Reading a nanobody interface on a C39 peptidase domain, one round at a time

The target is a cysteine peptidase family C39 domain-containing protein from Gammaproteobacteria, and the sequence shown may be one domain of it. The binder is a nanobody of 113 residues. Every structure and every effect on binding described here is computed, not measured at the bench.

Target sequence: MNKNQLVVQEDEWGCGVACVASLLGITYIDAMDRLQEANLHKIDFANEGLELEPIISVLKKAGMRVSIENNLKLWPIGTIAFLNENDGDYKGSGHYLLRTTEGWMDPWYNVLYQNPQPRQAKFRKLLPRNTSVQAALVPEAG
Starting nanobody: QVQLQESGGGLVQPGGSLRLSCAASGTNIQYFSTGWYRQAPGKERELVASIGFQGRTKYAESVEGRFTISRDNVKNTLYLQMNSLKPEDTAMYYCRDFYHESWGQGTQVTVSS

Structure prediction before any mutation:
Amino acid sequence: MNKNQLVVQEDEWGCGVACVASLLGITYIDAMDRLQEANLHKIDFANEGLELEPIISVLKKAGMRVSIENNLKLWPIGTIAFLNENDGDYKGSGHYLLRTTEGWMDPWYNVLYQNPQPRQAKFRKLLPRNTSVQAALVPEAG
Amino acid sequence: QVQLQESGGGLVQPGGSLRLSCAASGTNIQYFSTGWYRQAPGKERELVASIGFQGRTKYAESVEGRFTISRDNVKNTLYLQMNSLKPEDTAMYYCRDFYHESWGQGTQVTVSS
Repeated sequence: MNKNQLVVQEDEWGCGVACVASLLGITYIDAMDRLQEANLHKIDFANEGLELEPIISVLKKAGMRVSIENNLKLWPIGTIAFLNENDGDYKGSGHYLLRTTEGWMDPWYNVLYQNPQPRQAKFRKLLPRNTSVQAALVPEAG
Repeated sequence: QVQLQESGGGLVQPGGSLRLSCAASGTNIQYFSTGWYRQAPGKERELVASIGFQGRTKYAESVEGRFTISRDNVKNTLYLQMNSLKPEDTAMYYCRDFYHESWGQGTQVTVSS
């Protein structure tokens, strides 16, 4: 089984970057560089959010093909899920988490704590309450 | 195969409005960035408007405030509402699925007295 590391997001919008870094076993900065190179339409990630297509492209170049799902009963290891919050706790941008053997790697676990800085990453056993999966990138067999 | 079919173009007077539609199949527009480009004769295609997975929109400076991009995820259809049209908006308008890098066939918009 591939053991993924906790990766703290280094930017307020950087949860997806951290998920890619953890999944591929690379640094946050390396993941960011790859995502920017895959950003063919020059989306401003800080203002517009990290989209699925740069993530899919980076994973494909790393030899990982994914499908998009939003209503599986069980999420395979290696799934990057984008969550909507029913209550809007993720500042309106949603939040990316990675499914690992240790649980869901959350790049900013303490975002809702009284003291959310410095940012902390943790593995969750379950997805956060009052959320739904808007989309998830699920590894394809093969 | 991804197929994109534009419609809704035509001839309109300056100040008028048109609504373009792009019906998509073979792709799911709710998951990917999609957008409208336009191409006037002798010029390169330029991005007019895009809408991302998270719903954020982006507009060319020349159309901001006049055009509105939107989508209907049930019908898998992208729209461009064009108001206050000007002669310089005359062009062939194309929709695009950015993930599959696919183009439609285009719909002509002509703004003339």

Residues are numbered sequentially along each chain, not by an antibody scheme. In the starting model, all three CDR loops touch the target. In CDR1, the binder's Y31 packs against the target's L52, I68 and A135 and hydrogen-bonds to its N70. Beside it, F32 rests on I56 and I68, while S33 hydrogen-bonds to the target's E53. In CDR2, F53 sits among the target's L52, F82, Q134 and A135, with its backbone hydrogen-bonded to E51. Q54 contacts F82 and the backbone of L50, and R56 lies against E48. From CDR3, Y99 covers the target's E53 and I56. The surface is therefore mixed: greasy patches edged by the acids E48, E51 and E53.

Each round mutates the baseline, meaning the best design so far. A mutation is carried forward only if its design is predicted to bind better.

Round 1. The mutation is G52T, in CDR2. Glycine has no side chain, and the binder's G52 makes only slight contact with the target's E51. The G52T variant is predicted to show stronger binding than the baseline, so T52 is carried forward. The new threonine hydrogen-bonds to the target's E51 and packs against it, and the neighboring Q54 also gains contacts with E51, including one through its backbone. A small polar side chain probably suits this spot beside an acid.

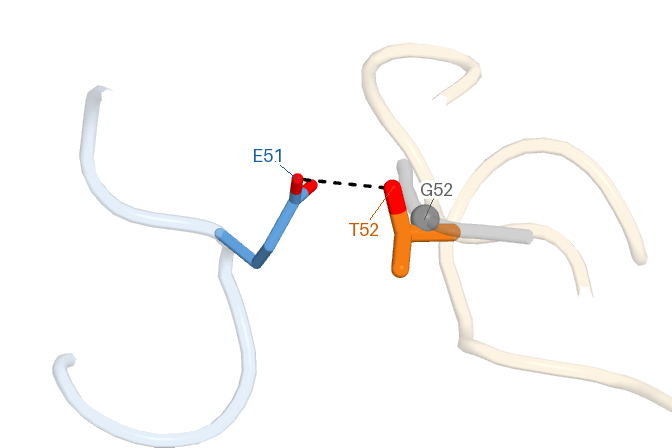
G52T near the target's E51, with the old side chain in gray, the new one in orange and the target in blue. Each close-up shows one of several predicted models, with close polar atoms joined by dashes; some don't hold up in repeat predictions, and the text doesn't count them.

Round 2. The mutation is Y99R, in CDR3. The baseline's Y99 lays its ring against the target's E53. Y99R: a far worse binder, by prediction, and Y99 stays. The model finds no placement it can trust, so R99 has no contacts worth reading. Opposite charges might have been expected to help here; losing the aromatic ring may cost more.

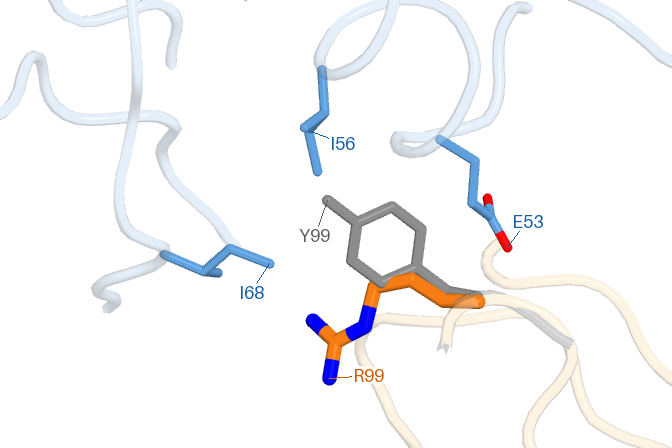
Y99R laid onto the earlier design's pose, near the target's E53, I56 and I68.

Round 3. Three mutations come together: Y31H, T52E and Y99R. In the baseline, Y31 packs on the target's L52, I68 and A135 and hydrogen-bonds to N70, T52 bonds to E51, and Y99 covers E53. Binding to the target under this trio is predicted to be badly impaired, and the baseline is unchanged. Again there is no reliable pose. Y99R alone has already been predicted to do large damage, so the shares of Y31H and T52E stay unknown, although T52E does place an acid near the target's own E51.

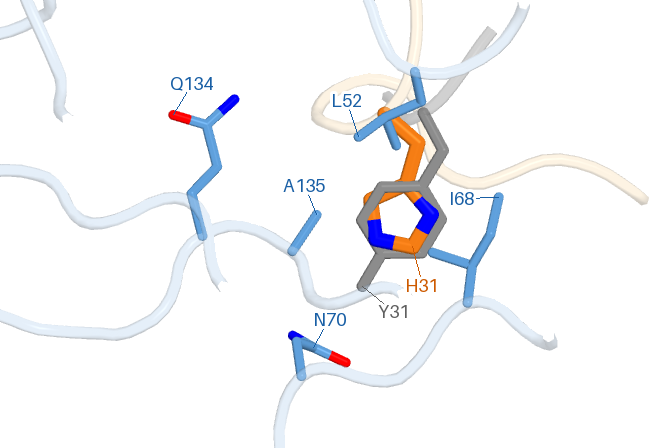
Y31H near the target's L52, I68, N70, Q134 and A135.

Round 4. The mutation is F32K, in CDR1. The baseline's F32 packs against the target's E53 and I68. The F32K variant is predicted to show far weaker binding than the baseline, so F32 remains. No dependable pose emerges. Lysine could attract E53, but it is a poor match for the greasy I68, which may be why the trade fails.

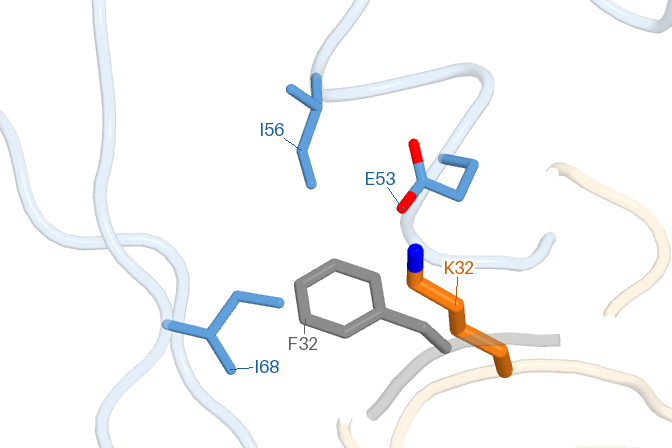
F32K near the target's E53, I56 and I68.

Round 5. The mutation is F53N, in CDR2. The baseline's F53 packs on the target's L52, F82, Q134 and A135, and its backbone hydrogen-bonds to E51. F53N: a much worse binder in the model, and F53 stays. The new pose cannot be trusted. Asparagine is smaller and polar, so it probably cannot replace the ring among these largely hydrophobic neighbors.

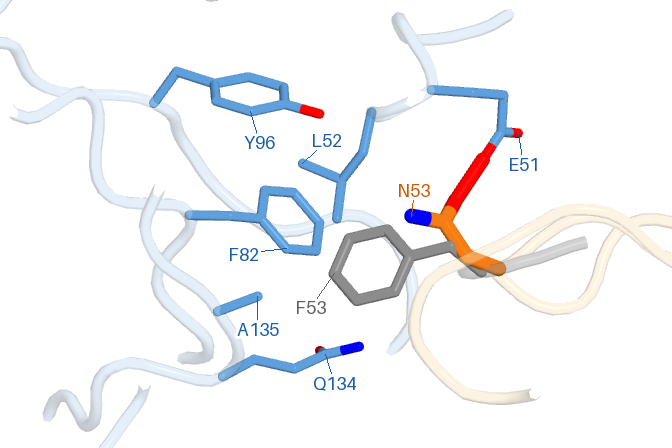
F53N near the target's E51, L52, F82, Y96, Q134 and A135.

Round 6. The mutation is Q54L, in CDR2. The baseline's Q54 uses its side chain to hydrogen-bond to the backbone of the target's L50, uses its own backbone to bond to E51, and packs on E51 and F82. Binding to the target under Q54L is predicted to be improved, and L54 joins T52 in the baseline. The bond to L50 is gone, but the backbone bond to E51 remains, and leucine packs on G49, E51 and F82. A greasy side chain likely suits F82 better than an amide does.

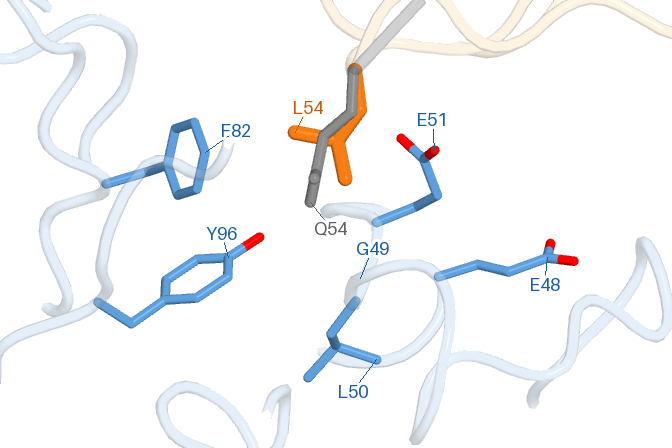
Q54L near the target's E48, G49, L50, E51, F82 and Y96.

Round 7. Y99R returns, now on a baseline that carries L54. Y99 still packs against the target's E53. The Y99R variant is again predicted to show far weaker binding than the baseline, and Y99 is kept. As before, no trustworthy pose appears. The altered CDR2 does not rescue the change, which fits the idea that an aromatic ring matters here.

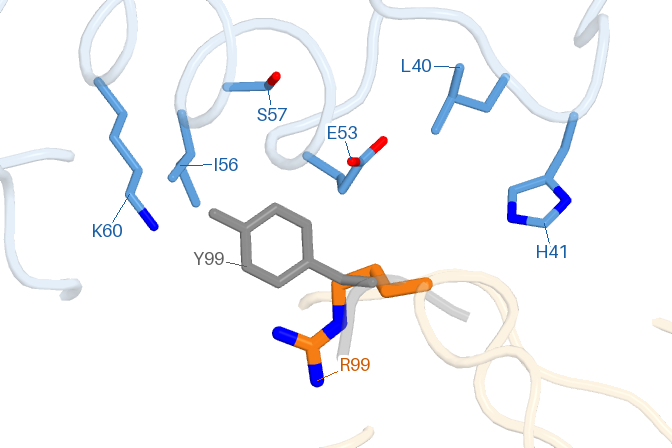
Y99R near the target's L40, H41, E53, I56, S57 and K60.

Round 8. The mutation is L54G. The baseline's L54 packs on the target's G49, E51 and F82, with its backbone hydrogen-bonded to E51. L54G: a far worse binder, as modelled, and L54 stays. The pose is unreliable. The likely reason is that glycine has no side chain to cover F82.

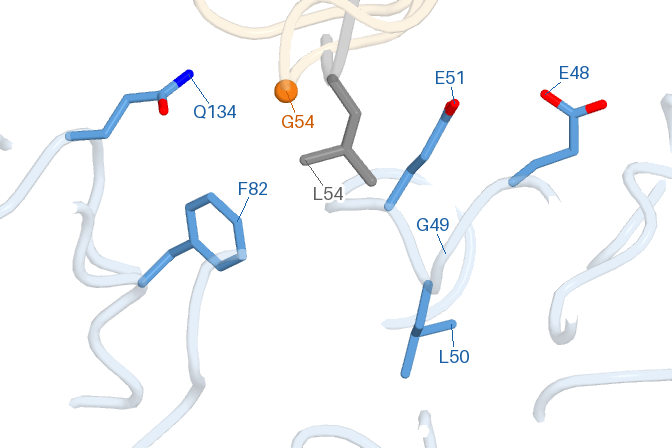
L54G near the target's E48, G49, L50, E51, F82 and Q134.

Round 9. The mutation is F53Y, which keeps the ring and adds one hydroxyl. The baseline's F53 still sits among the target's L52, F82, Q134 and A135, its backbone bonded to E51. Binding to the target under F53Y is expected to be severely impaired, so F53 remains. No firm pose results. The likeliest reading is that this site has little room or use for an extra polar group.

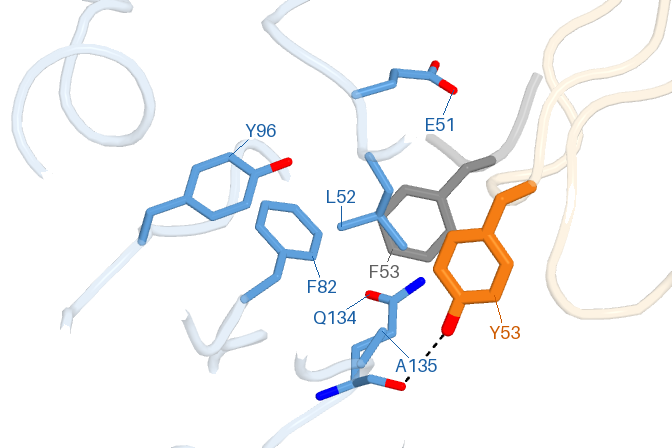
F53Y near the target's E51, L52, F82, Y96, Q134 and A135.

Round 10. The mutation is Y31F, the opposite kind of change: the ring stays and the hydroxyl goes. The baseline's Y31 packs on the target's L52, I68 and A135 and hydrogen-bonds to N70. The Y31F variant is predicted to show weaker binding than the baseline, though the loss is not among the largest, and Y31 stays. F31 keeps all three packing contacts and loses only the bond to N70, so that bond probably accounts for the drop.

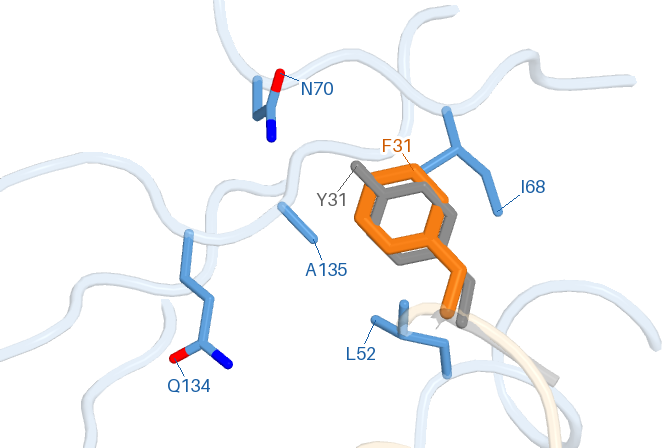
Y31F near the target's L52, I68, N70, Q134 and A135.

Round 11. Three mutations arrive together: S33T in CDR1, and F98T and Y99F in CDR3. In the baseline, S33 hydrogen-bonds to the target's H41 and E53, F98 packs on H41, and Y99 packs on E53. S33T, F98T and Y99F: a better binder, by prediction, and all three are carried forward. T33 keeps its bonds to E53, T98 has no steady contact with the target, and F99 packs on both E53 and I56. The more hydrophobic ring at 99 may favor I56, but nothing here separates the three contributions.

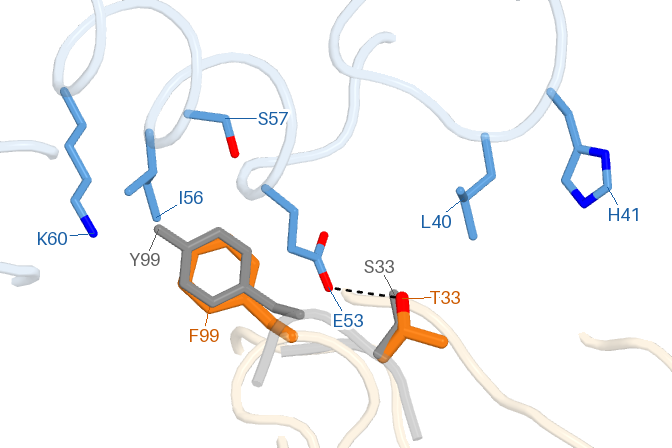
S33T and Y99F near the target's L40, H41, E53, I56, S57 and K60.

Round 12. The mutation is F32E. The baseline's F32 packs on the target's E53, I56 and I68. Binding to the target under F32E is predicted to be strongly impaired, and F32 stays. E32 ends up close to the target's E53, and the likely problem is that two negative charges repel each other.

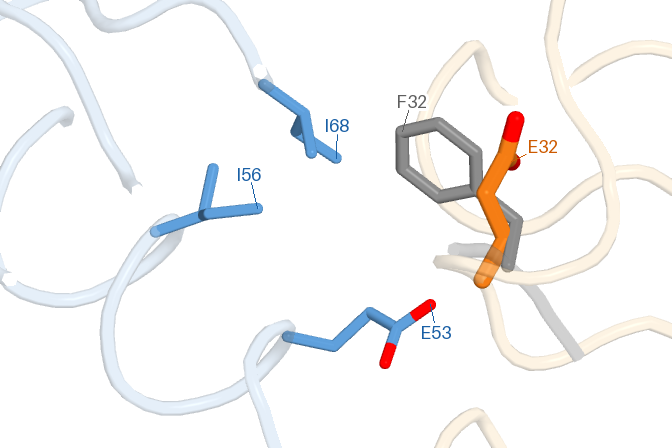
F32E near the target's E53, I56 and I68.

Round 13. The mutation is R56K, in CDR2, swapping one positive side chain for another. The baseline's R56 packs on the target's E48. The R56K variant is predicted to show binding on par with the baseline, so R56 is retained. K56 still packs on E48 and forms a salt bridge with it. Both residues can answer that acid, which probably explains the tie.

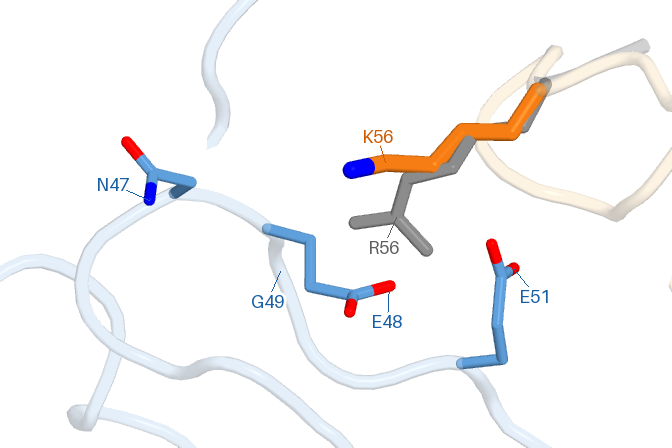
R56K near the target's N47, E48, G49 and E51.

Round 14. The mutation is T57I, in CDR2. The baseline's T57 has no steady contact with the target. T57I: no real change in predicted binding, and T57 is kept. I57 does not reach the target either, so there is probably little for the swap to alter.

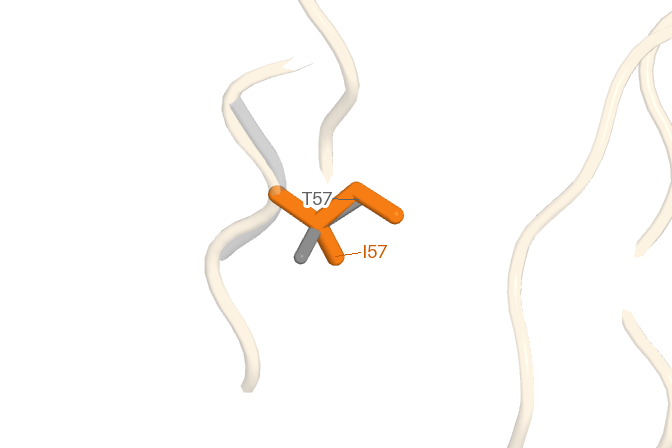
T57I, with no target residue close enough to be drawn.

Round 15. Three mutations come together: Y31V, F32Y and T52R. In the baseline, Y31 packs on the target's L52, I68 and A135 and bonds to N70, F32 packs on E53, I56 and I68, and T52 bonds to E51. Binding to the target under this trio is predicted to be greatly impaired, and none of it is kept. R52 gains salt bridges with E48 and E51, and Y32 holds the same contacts as F32. V31, however, loses A135 and the bond to N70, while F99 loses I56. The missing N70 bond is a plausible contributor, given round 10, but the trio cannot be untangled.

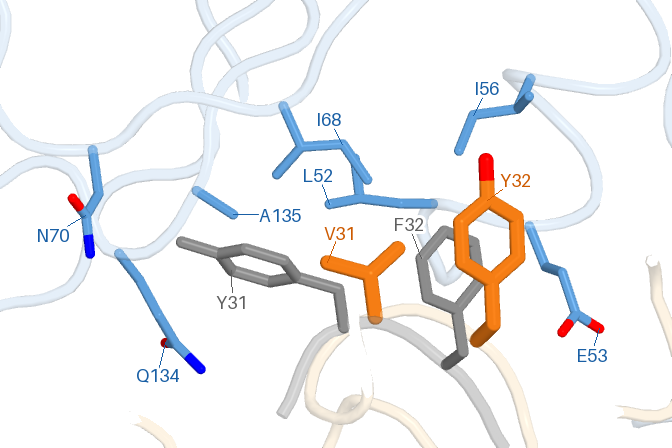
Y31V and F32Y near the target's L52, E53, I56, I68, N70, Q134 and A135.

Round 16. Again three together: F32L, F53M and L54I, each exchanging one hydrophobic residue for another. In the baseline, F32 packs on the target's E53, I56 and I68, F53 on L52, F82, Q134 and A135, and L54 on G49, E51 and F82. The triple variant is predicted to show far weaker binding than the baseline, which stands. No pose can be relied on. Greasiness alone does not seem to be enough; the two lost rings may matter, though no single change can be blamed.

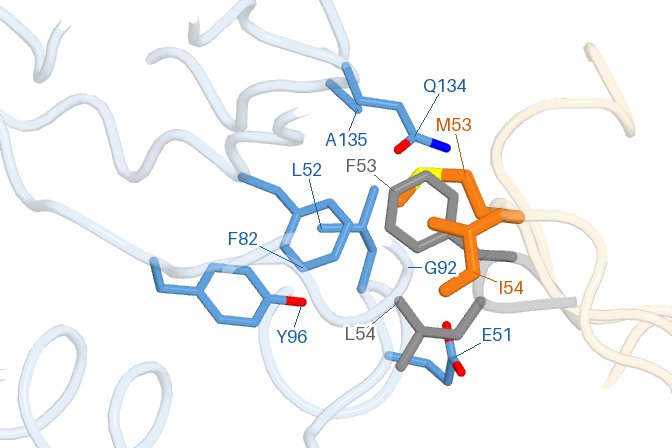
F53M and L54I near the target's E51, L52, F82, G92, Y96, Q134 and A135.

Round 17. The mutations are F32E, T52Y and F53Y. In the baseline, F32 packs on the target's E53, I56 and I68, T52 bonds to E51, and F53 fills its site by L52, F82, Q134 and A135. F32E, T52Y and F53Y: a far worse binder, by prediction, so the baseline holds. The pose is not dependable. F32E and F53Y were each predicted to be very harmful alone, so the effect of T52Y remains hidden.

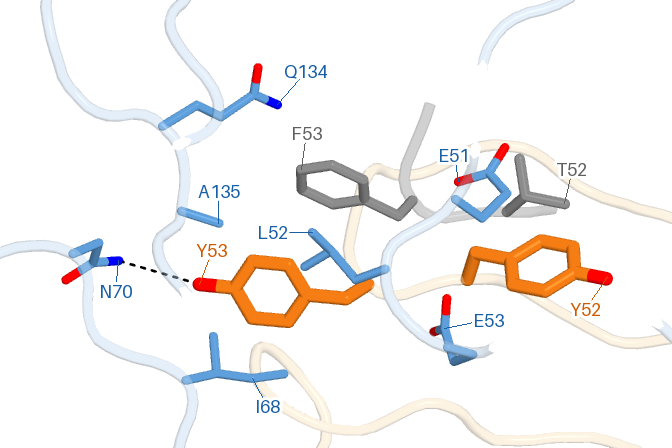
T52Y and F53Y near the target's E51, L52, E53, I68, N70, Q134 and A135.

The overall best is therefore the design from round 11, which carries S33T, G52T, Q54L, F98T and Y99F. It is predicted to bind far better than the starting nanobody, with a confidently modelled interface.

Final nanobody: QVQLQESGGGLVQPGGSLRLSCAASGTNIQYFTTGWYRQAPGKERELVASITFLGRTKYAESVEGRFTISRDNVKNTLYLQMNSLKPEDTAMYYCRDTFHESWGQGTQVTVSS

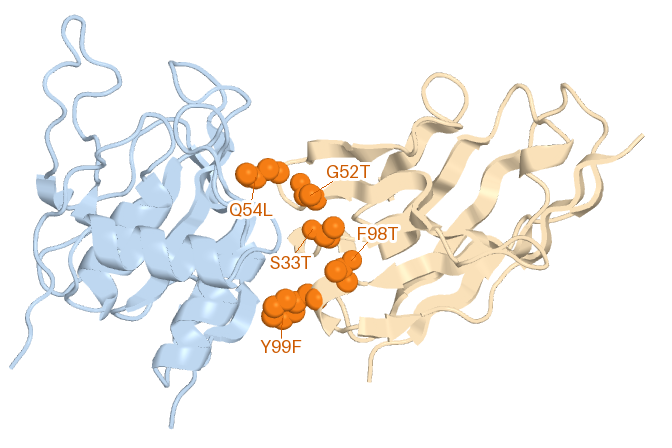
The whole final complex, target in pale blue and binder in pale orange, with the side chains that differ from the start as orange spheres.

What this target wants from a binder, as far as the predictions go, is a set of well-placed aromatic rings with polar contacts around them. Position 53 favors phenylalanine specifically: asparagine and even tyrosine are predicted to do great harm. Position 32 favors a hydrophobic ring against I56 and I68, and neither lysine nor glutamate replaces it; tyrosine and leucine were tried only in company. Position 31 favors tyrosine, whose ring packs while its hydroxyl reaches N70.

Position 99 favors an aromatic residue over arginine; phenylalanine appears in the best design, but its own share is unproven. Position 54 favors leucine over glutamine, and glycine is a poor choice. At 52, threonine is favored over glycine beside E51, while larger or charged residues were tested only in combinations that fared badly. Threonine at 33 keeps the bonds to E53, though its benefit over serine is not isolated. Position 56 accepts either arginine or lysine facing E48, and 57 matters little in the one swap tried.

The predictions advise against placing an acid at position 32, near E53, and make acids beside E48 and E51 look unpromising too, though that was never tested alone. They also advise against trading a packed ring for a positive charge in the hope that attraction to an acid will make up for it.